The binder covers a mostly helical surface of a MerR family transcriptional regulator from Pseudomonadota. Hydrophobic side chains lie beside charged and polar ones there, with loops on the flanks.

Target sequence: MIEGNPQPLAIASKVLAPDTLSALRRHPYHLVGWRIADRWAFDQPERLRALEAEGEILVLIRLLEQQQIEHEALLDSVEEQRAGMSPTEVLFQRGIELRL

Starting binder, a nanobody of 125 residues: QVQLQESGGGLVQPGGSLRLSCAASGLTSSTKFFGWFRQAPGKEREFVAMIYGGIDFTDYADSVKGRFTISRDNGKNTVYLQMDSLKPEDTAVYYCAAFTVPKSSSGPREIHPSWGQGTQVTVSS

All structures and binding effects here come from calculation, not experiment. Numbering runs sequentially along each chain, with no antibody scheme. Every substitution is in the binder, and each candidate is compared with the parent sequence, the best design so far.

## Candidate 1

What does Y52W/I111F do, in CDR2 and CDR3?

Result: It is predicted to weaken binding. In the parent sequence, Y52 touches target L64 and hydrogen-bonds to E65, while I111 rests against target L58 and I61. The candidate has no reliable pose. Either larger ring might crowd the interface.

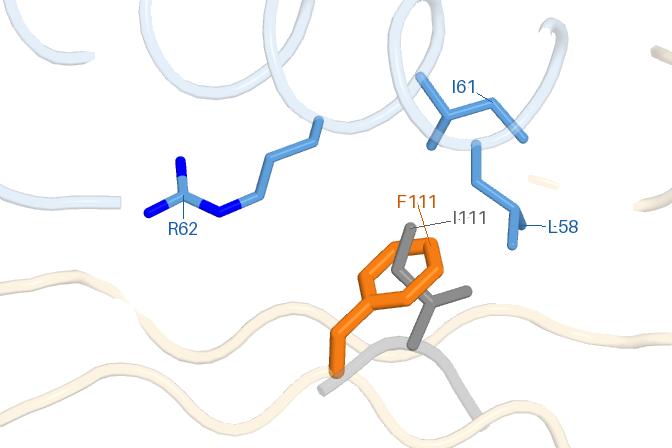
I111F beside target L58, I61 and R62, with the old side chain gray, the new one orange and target residues blue. In every panel, a dashed line is a polar contact in that particular model; the text follows the consensus of the predictions, so the two can differ.

## Candidate 2

How does Y52R/F99W/I111T fare?

Result: The calculation disfavors it. CDR3 residues F99 and I111 normally share target L58 and I61. Tryptophan adds bulk there, threonine removes hydrophobic surface, and arginine replaces the ring at 52. With no dependable model of the complex, the causes cannot be separated.

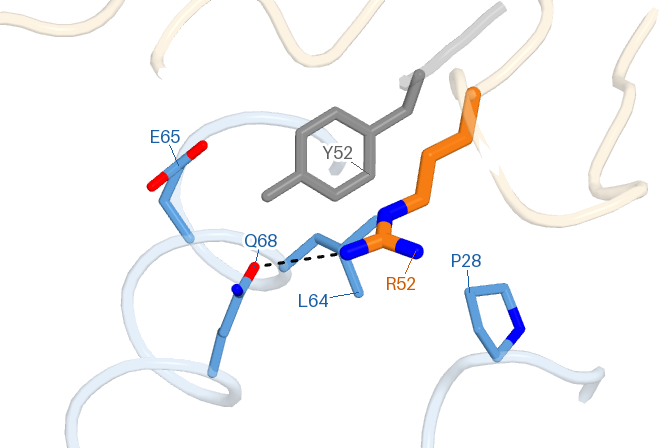
Y52R with target P28, L64, E65 and Q68.

## Candidate 3

What happens with V101K in CDR3?

Result: Weaker binding is predicted. V101 lies against target E65, so a positive charge might seem suitable, yet the pose becomes uncertain. The site may need a compact side chain more than an opposite charge.

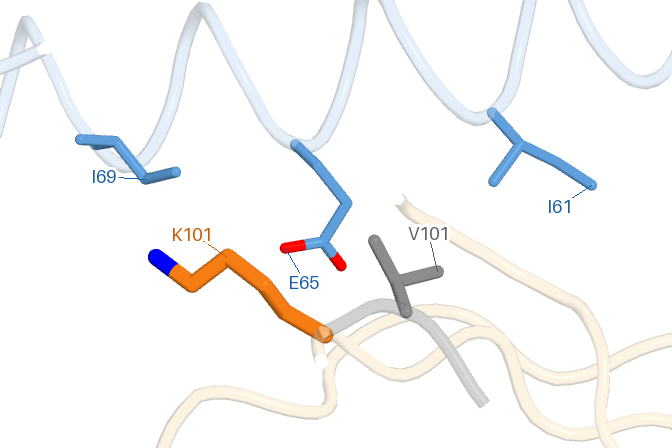
V101K near target I61, E65 and I69.

## Candidate 4

What is the effect of I55V/G107S/I111R?

Result: This combination is disfavored by the calculation, and its placement is unclear. In the parent sequence, CDR2's I55 meets target P28 and CDR3's G107 grazes target E97. Arginine at 111 would bring charge to the target's hydrophobic L58 and I61, a plausible but unisolated cause.

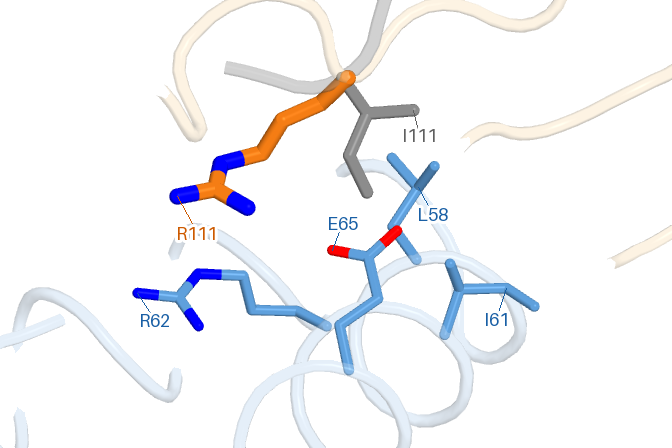
I111R among target L58, I61, R62 and E65.

## Candidate 5

Does T100S in CDR3 change anything?

Result: Predicted binding is about the same, and the parent sequence stays. Neither threonine nor serine makes lasting contact with the target, which may be why losing a methyl group matters little.

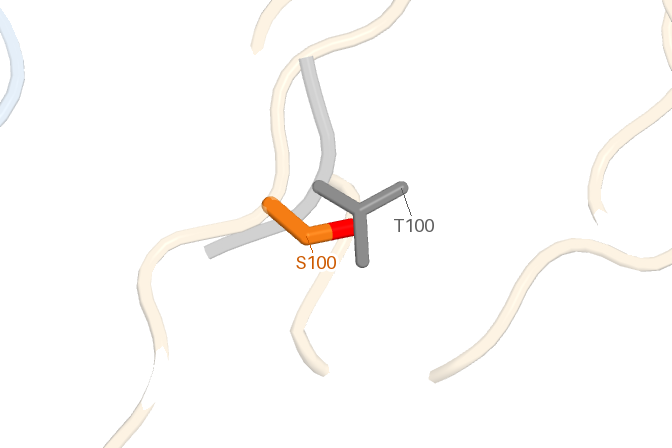
T100S, with no target residue close enough to draw.

## Candidate 6

What comes of F33L/Y52L/P108D?

Result: The set is predicted to weaken binding. It removes the CDR1 ring that covers target I61, L64 and E65, along with Y52's hydrogen bond to E65. It also puts an acid where CDR3's P108 touches target R47. No trustworthy pose emerges to show which matters.

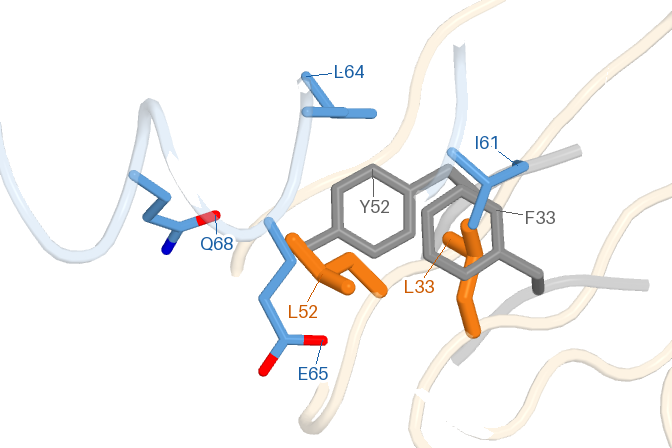
F33L and Y52L with target I61, L64, E65 and Q68.

## Candidate 7

And F33L alone?

Result: The calculation disfavors this too, again without a settled pose. Leucine is still hydrophobic, so the inference is that target I61, L64 and E65 are better covered by a broad aromatic ring.

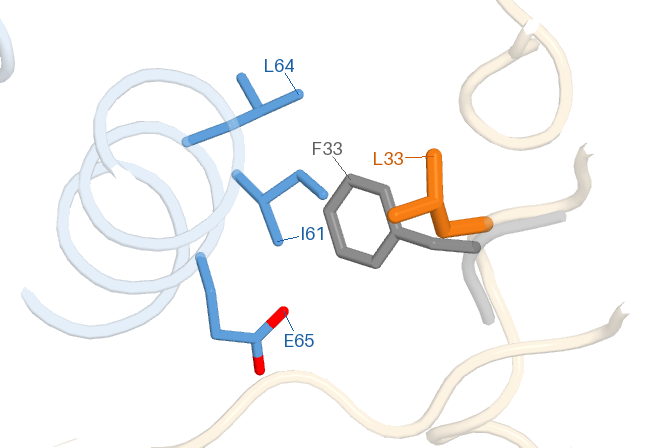
F33L beside target I61, L64 and E65.

## Candidate 8

How does V101T/S105Q in CDR3 compare?

Result: Binding is expected to weaken. Threonine adds polarity where V101 meets target E65, and glutamine lengthens a side chain that hydrogen-bonded to the backbone of target G95. The new contacts cannot be modelled reliably, so either could be responsible.

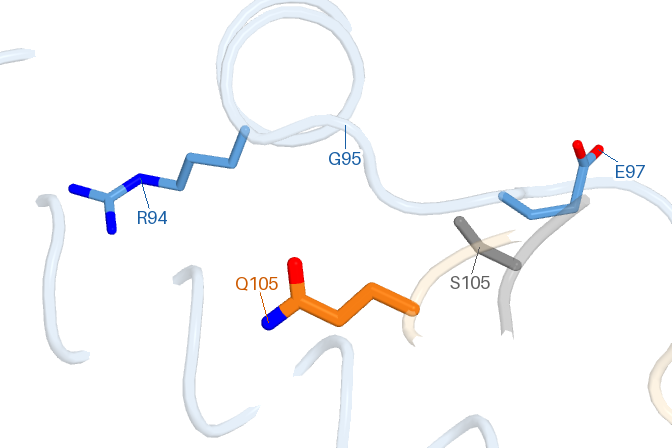
S105Q, laid onto the earlier design's pose, near target R94, G95 and E97.

## Candidate 9

What about V101H?

Result: It is disfavored by the calculation, with no clear binding position. Lysine, histidine and threonine (the last with another substitution) are all more polar than valine, suggesting that this contact with target E65 suits a small nonpolar group.

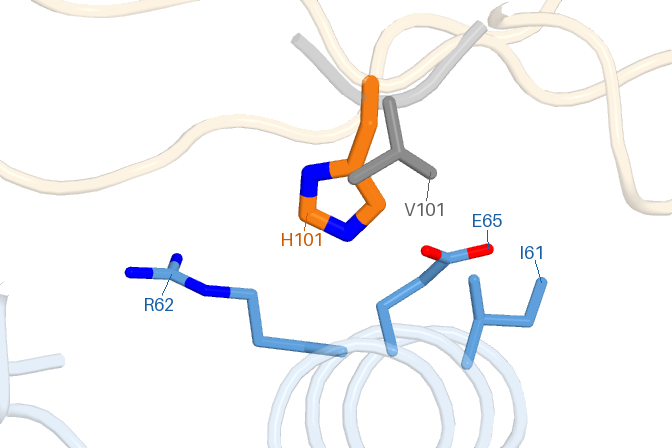
V101H near target I61, R62 and E65.

## Candidate 10

What does F33Y/S105L/R109T do, across CDR1 and CDR3?

Result: It is predicted to strengthen binding and becomes the parent sequence. Y33 keeps the ring's contacts with target I61, L64 and E65 and adds a hydrogen bond to E65. Replacing R109 gives up contact with target R62 and a hydrogen bond to Q66, but also removes a positive charge from beside R62. Neither T109 nor L105 touches the target steadily, and the bond to target G95 is gone.

Elsewhere, binder M50 reaches target L60, while binder D59 and D62 approach like charges at target E56 and D19. The new hydrogen bond and relief from repulsion at R62 may outweigh the costs, though no substitution is isolated.

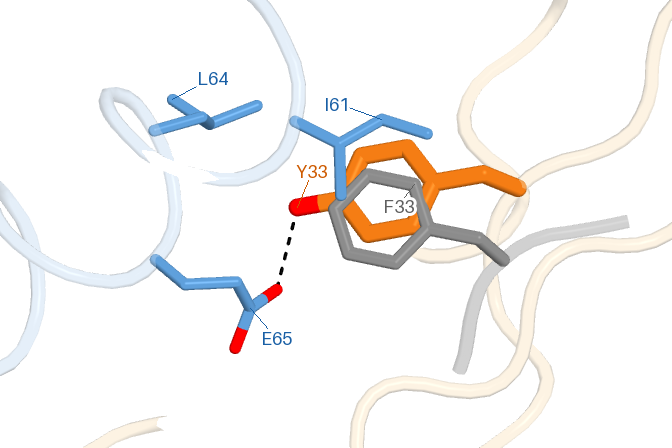
F33Y with target I61, L64 and E65.

## Candidate 11

What follows from F99Y in CDR3?

Result: The calculation sees little difference, so it is not kept. Both rings lie against target I57, L58 and I61, and the hydroxyl finds no evident partner. Binder framework residues F37 and F47 lose contact with I57, at no clear predicted cost.

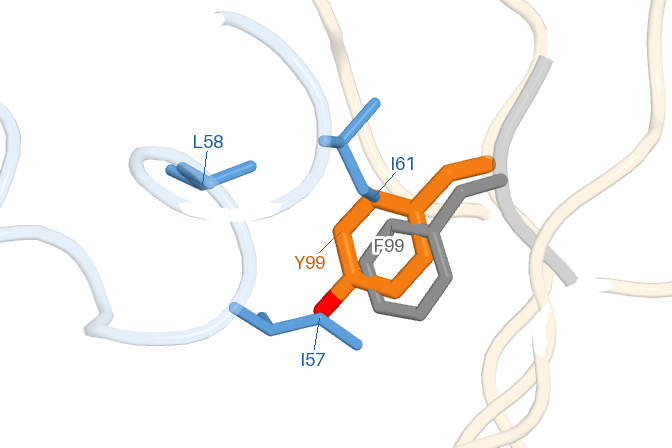
F99Y against target I57, L58 and I61.

## Candidate 12

How does T109I in CDR3 fare?

Result: The calculation favors it, and it joins the parent sequence. Where threonine made no steady contact, isoleucine settles against target R62, E65, Q66 and I69. Charged and polar side chains have nonpolar stems, and isoleucine probably covers these, together with I69, without bringing a repelling charge.

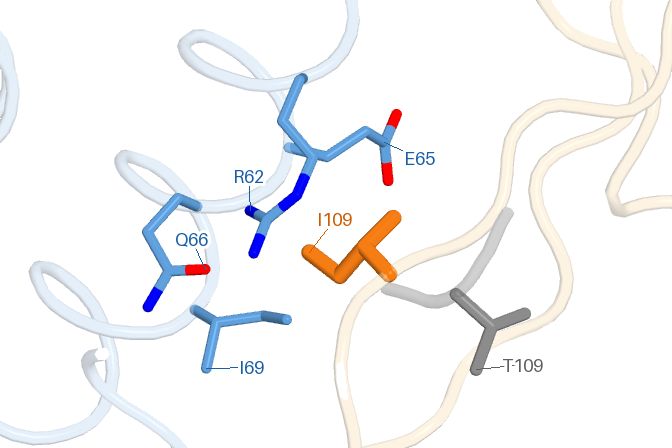
T109I among target R62, E65, Q66 and I69.

## Candidate 13

What is the effect of I55N/D59N/I109T?

Result: These substitutions are predicted to weaken binding. N55 loses target P28, and T109 gives up isoleucine's contacts. In CDR2, D59 had formed a salt bridge with target R26 and touched L60, whereas neutral N59 only brushes these and A23. Binder K65 also approaches the like-charged R26. Candidate 12 suggests that reverting 109 is costly, but the CDR2 contributions remain unresolved.

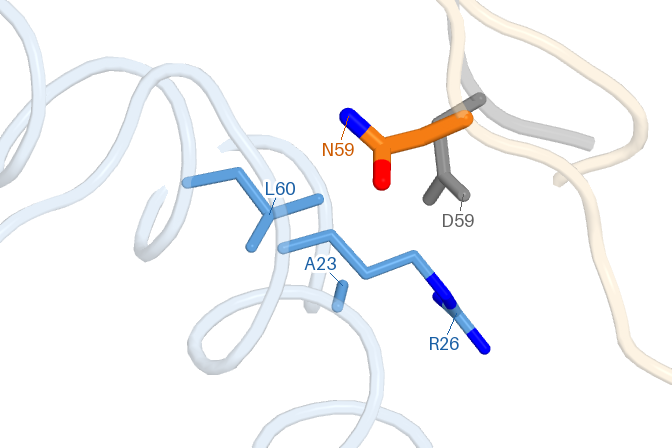
D59N near target A23, R26 and L60.

## Candidate 14

What happens with Y33F/F57L/S106P?

Result: Much weaker binding is predicted. F33 cannot hydrogen-bond to target E65, L57 lacks the CDR2 ring that met target P28 and Y29, and proline stiffens CDR3 where S106 skimmed target G95 and E97. Any of these could contribute, as the candidate has no reliable pose.

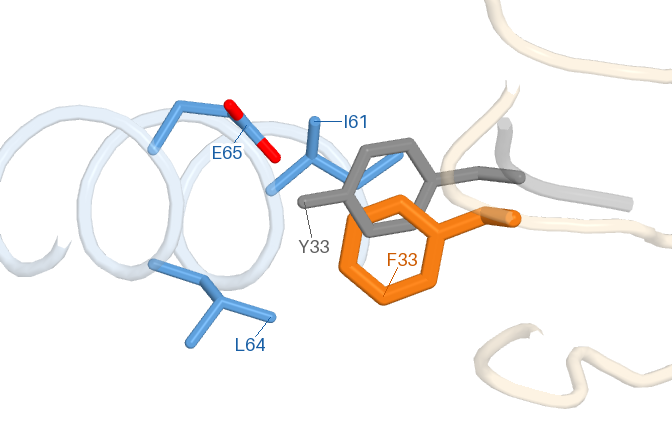
Y33F beside target I61, L64 and E65.

## Candidate 15

What does K32R/F34M in CDR1 do?

Result: It is strongly favored by the calculation, and both substitutions are carried forward. R32 keeps lysine's salt bridge with target E65, while neither residue at 34 makes steady target contact. Binder F57 shifts from target Y29 to H27, P108 gains target L100, and binder Y33 and F47 lose target L64 and I57, respectively.

These contacts do not explain so large a gain. Arginine may engage E65 with better geometry, or methionine may reshape the loop's support.

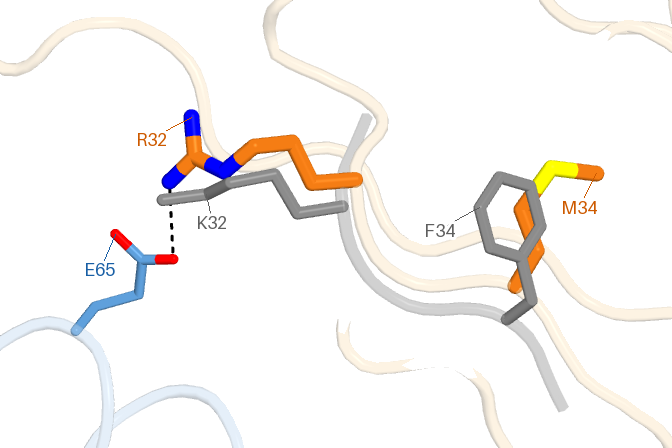
K32R and F34M with target E65.

## Candidate 16

How does S29F/F99Y/L105S compare?

Result: It is predicted to weaken binding greatly. Position 29 in CDR1 and position 105 have no steady target contact before or after, and Y99 still meets target I57, L58 and I61. Binder F37 loses target I57, and P108 loses target L100. F99Y alone changed little in an earlier parent sequence, so an indirect effect on the loops is possible, but the contacts leave the size of the drop unexplained.

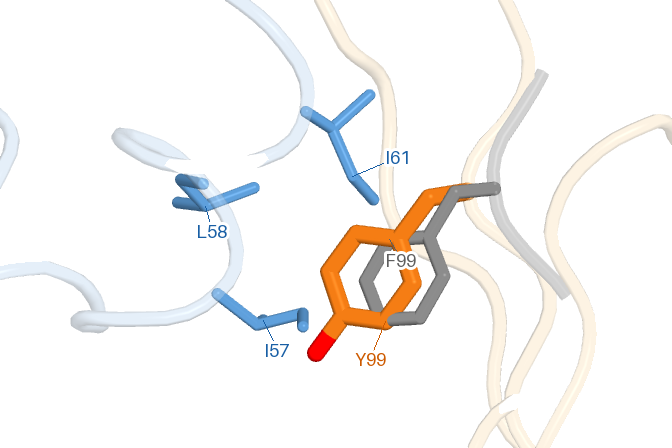
F99Y with target I57, L58 and I61.

## The best design

Candidate 15 is best overall. It carries K32R/F33Y/F34M/S105L/R109I and has a confidently modelled interface, with far stronger predicted binding than the start.

Final sequence: QVQLQESGGGLVQPGGSLRLSCAASGLTSSTRYMGWFRQAPGKEREFVAMIYGGIDFTDYADSVKGRFTISRDNGKNTVYLQMDSLKPEDTAVYYCAAFTVPKSLSGPIEIHPSWGQGTQVTVSS

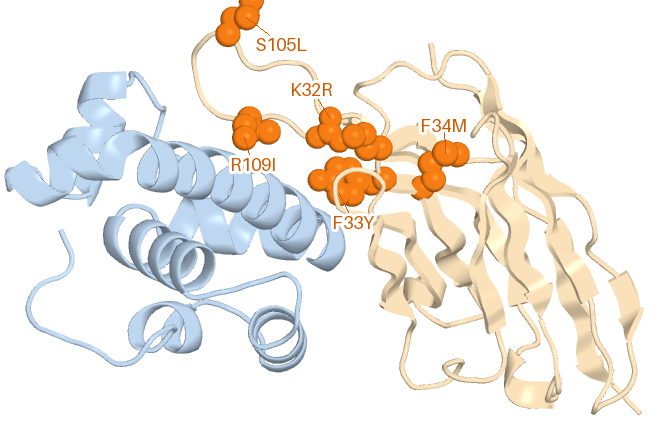
The final complex, with the target pale blue, the binder pale orange and side chains that differ from the start as orange spheres.

## What this target wants

The predictions favor hydrophobic cover for target I57, L58 and I61, supplied by binder F37, M50, F99 and I111. At target E65, they favor an aromatic hydrogen-bond donor at binder 33, a positive partner at 32 (arginine, tested alongside M34) and compact, nonpolar V101. Beside target R62 and I69, they favor isoleucine at binder 109 over threonine.

At the edges, the best model keeps binder Y52 against target L64, I55 and F57 against P28, acidic D59 paired with R26, and P108 against E97, R99 and L100. Support for these is less direct, since they changed only in combinations.

The calculations argue against losing the ring at 33 or putting larger polar side chains at 101. More tentatively, they discourage changing the size or polarity of I111 and placing positive charge beside target R62.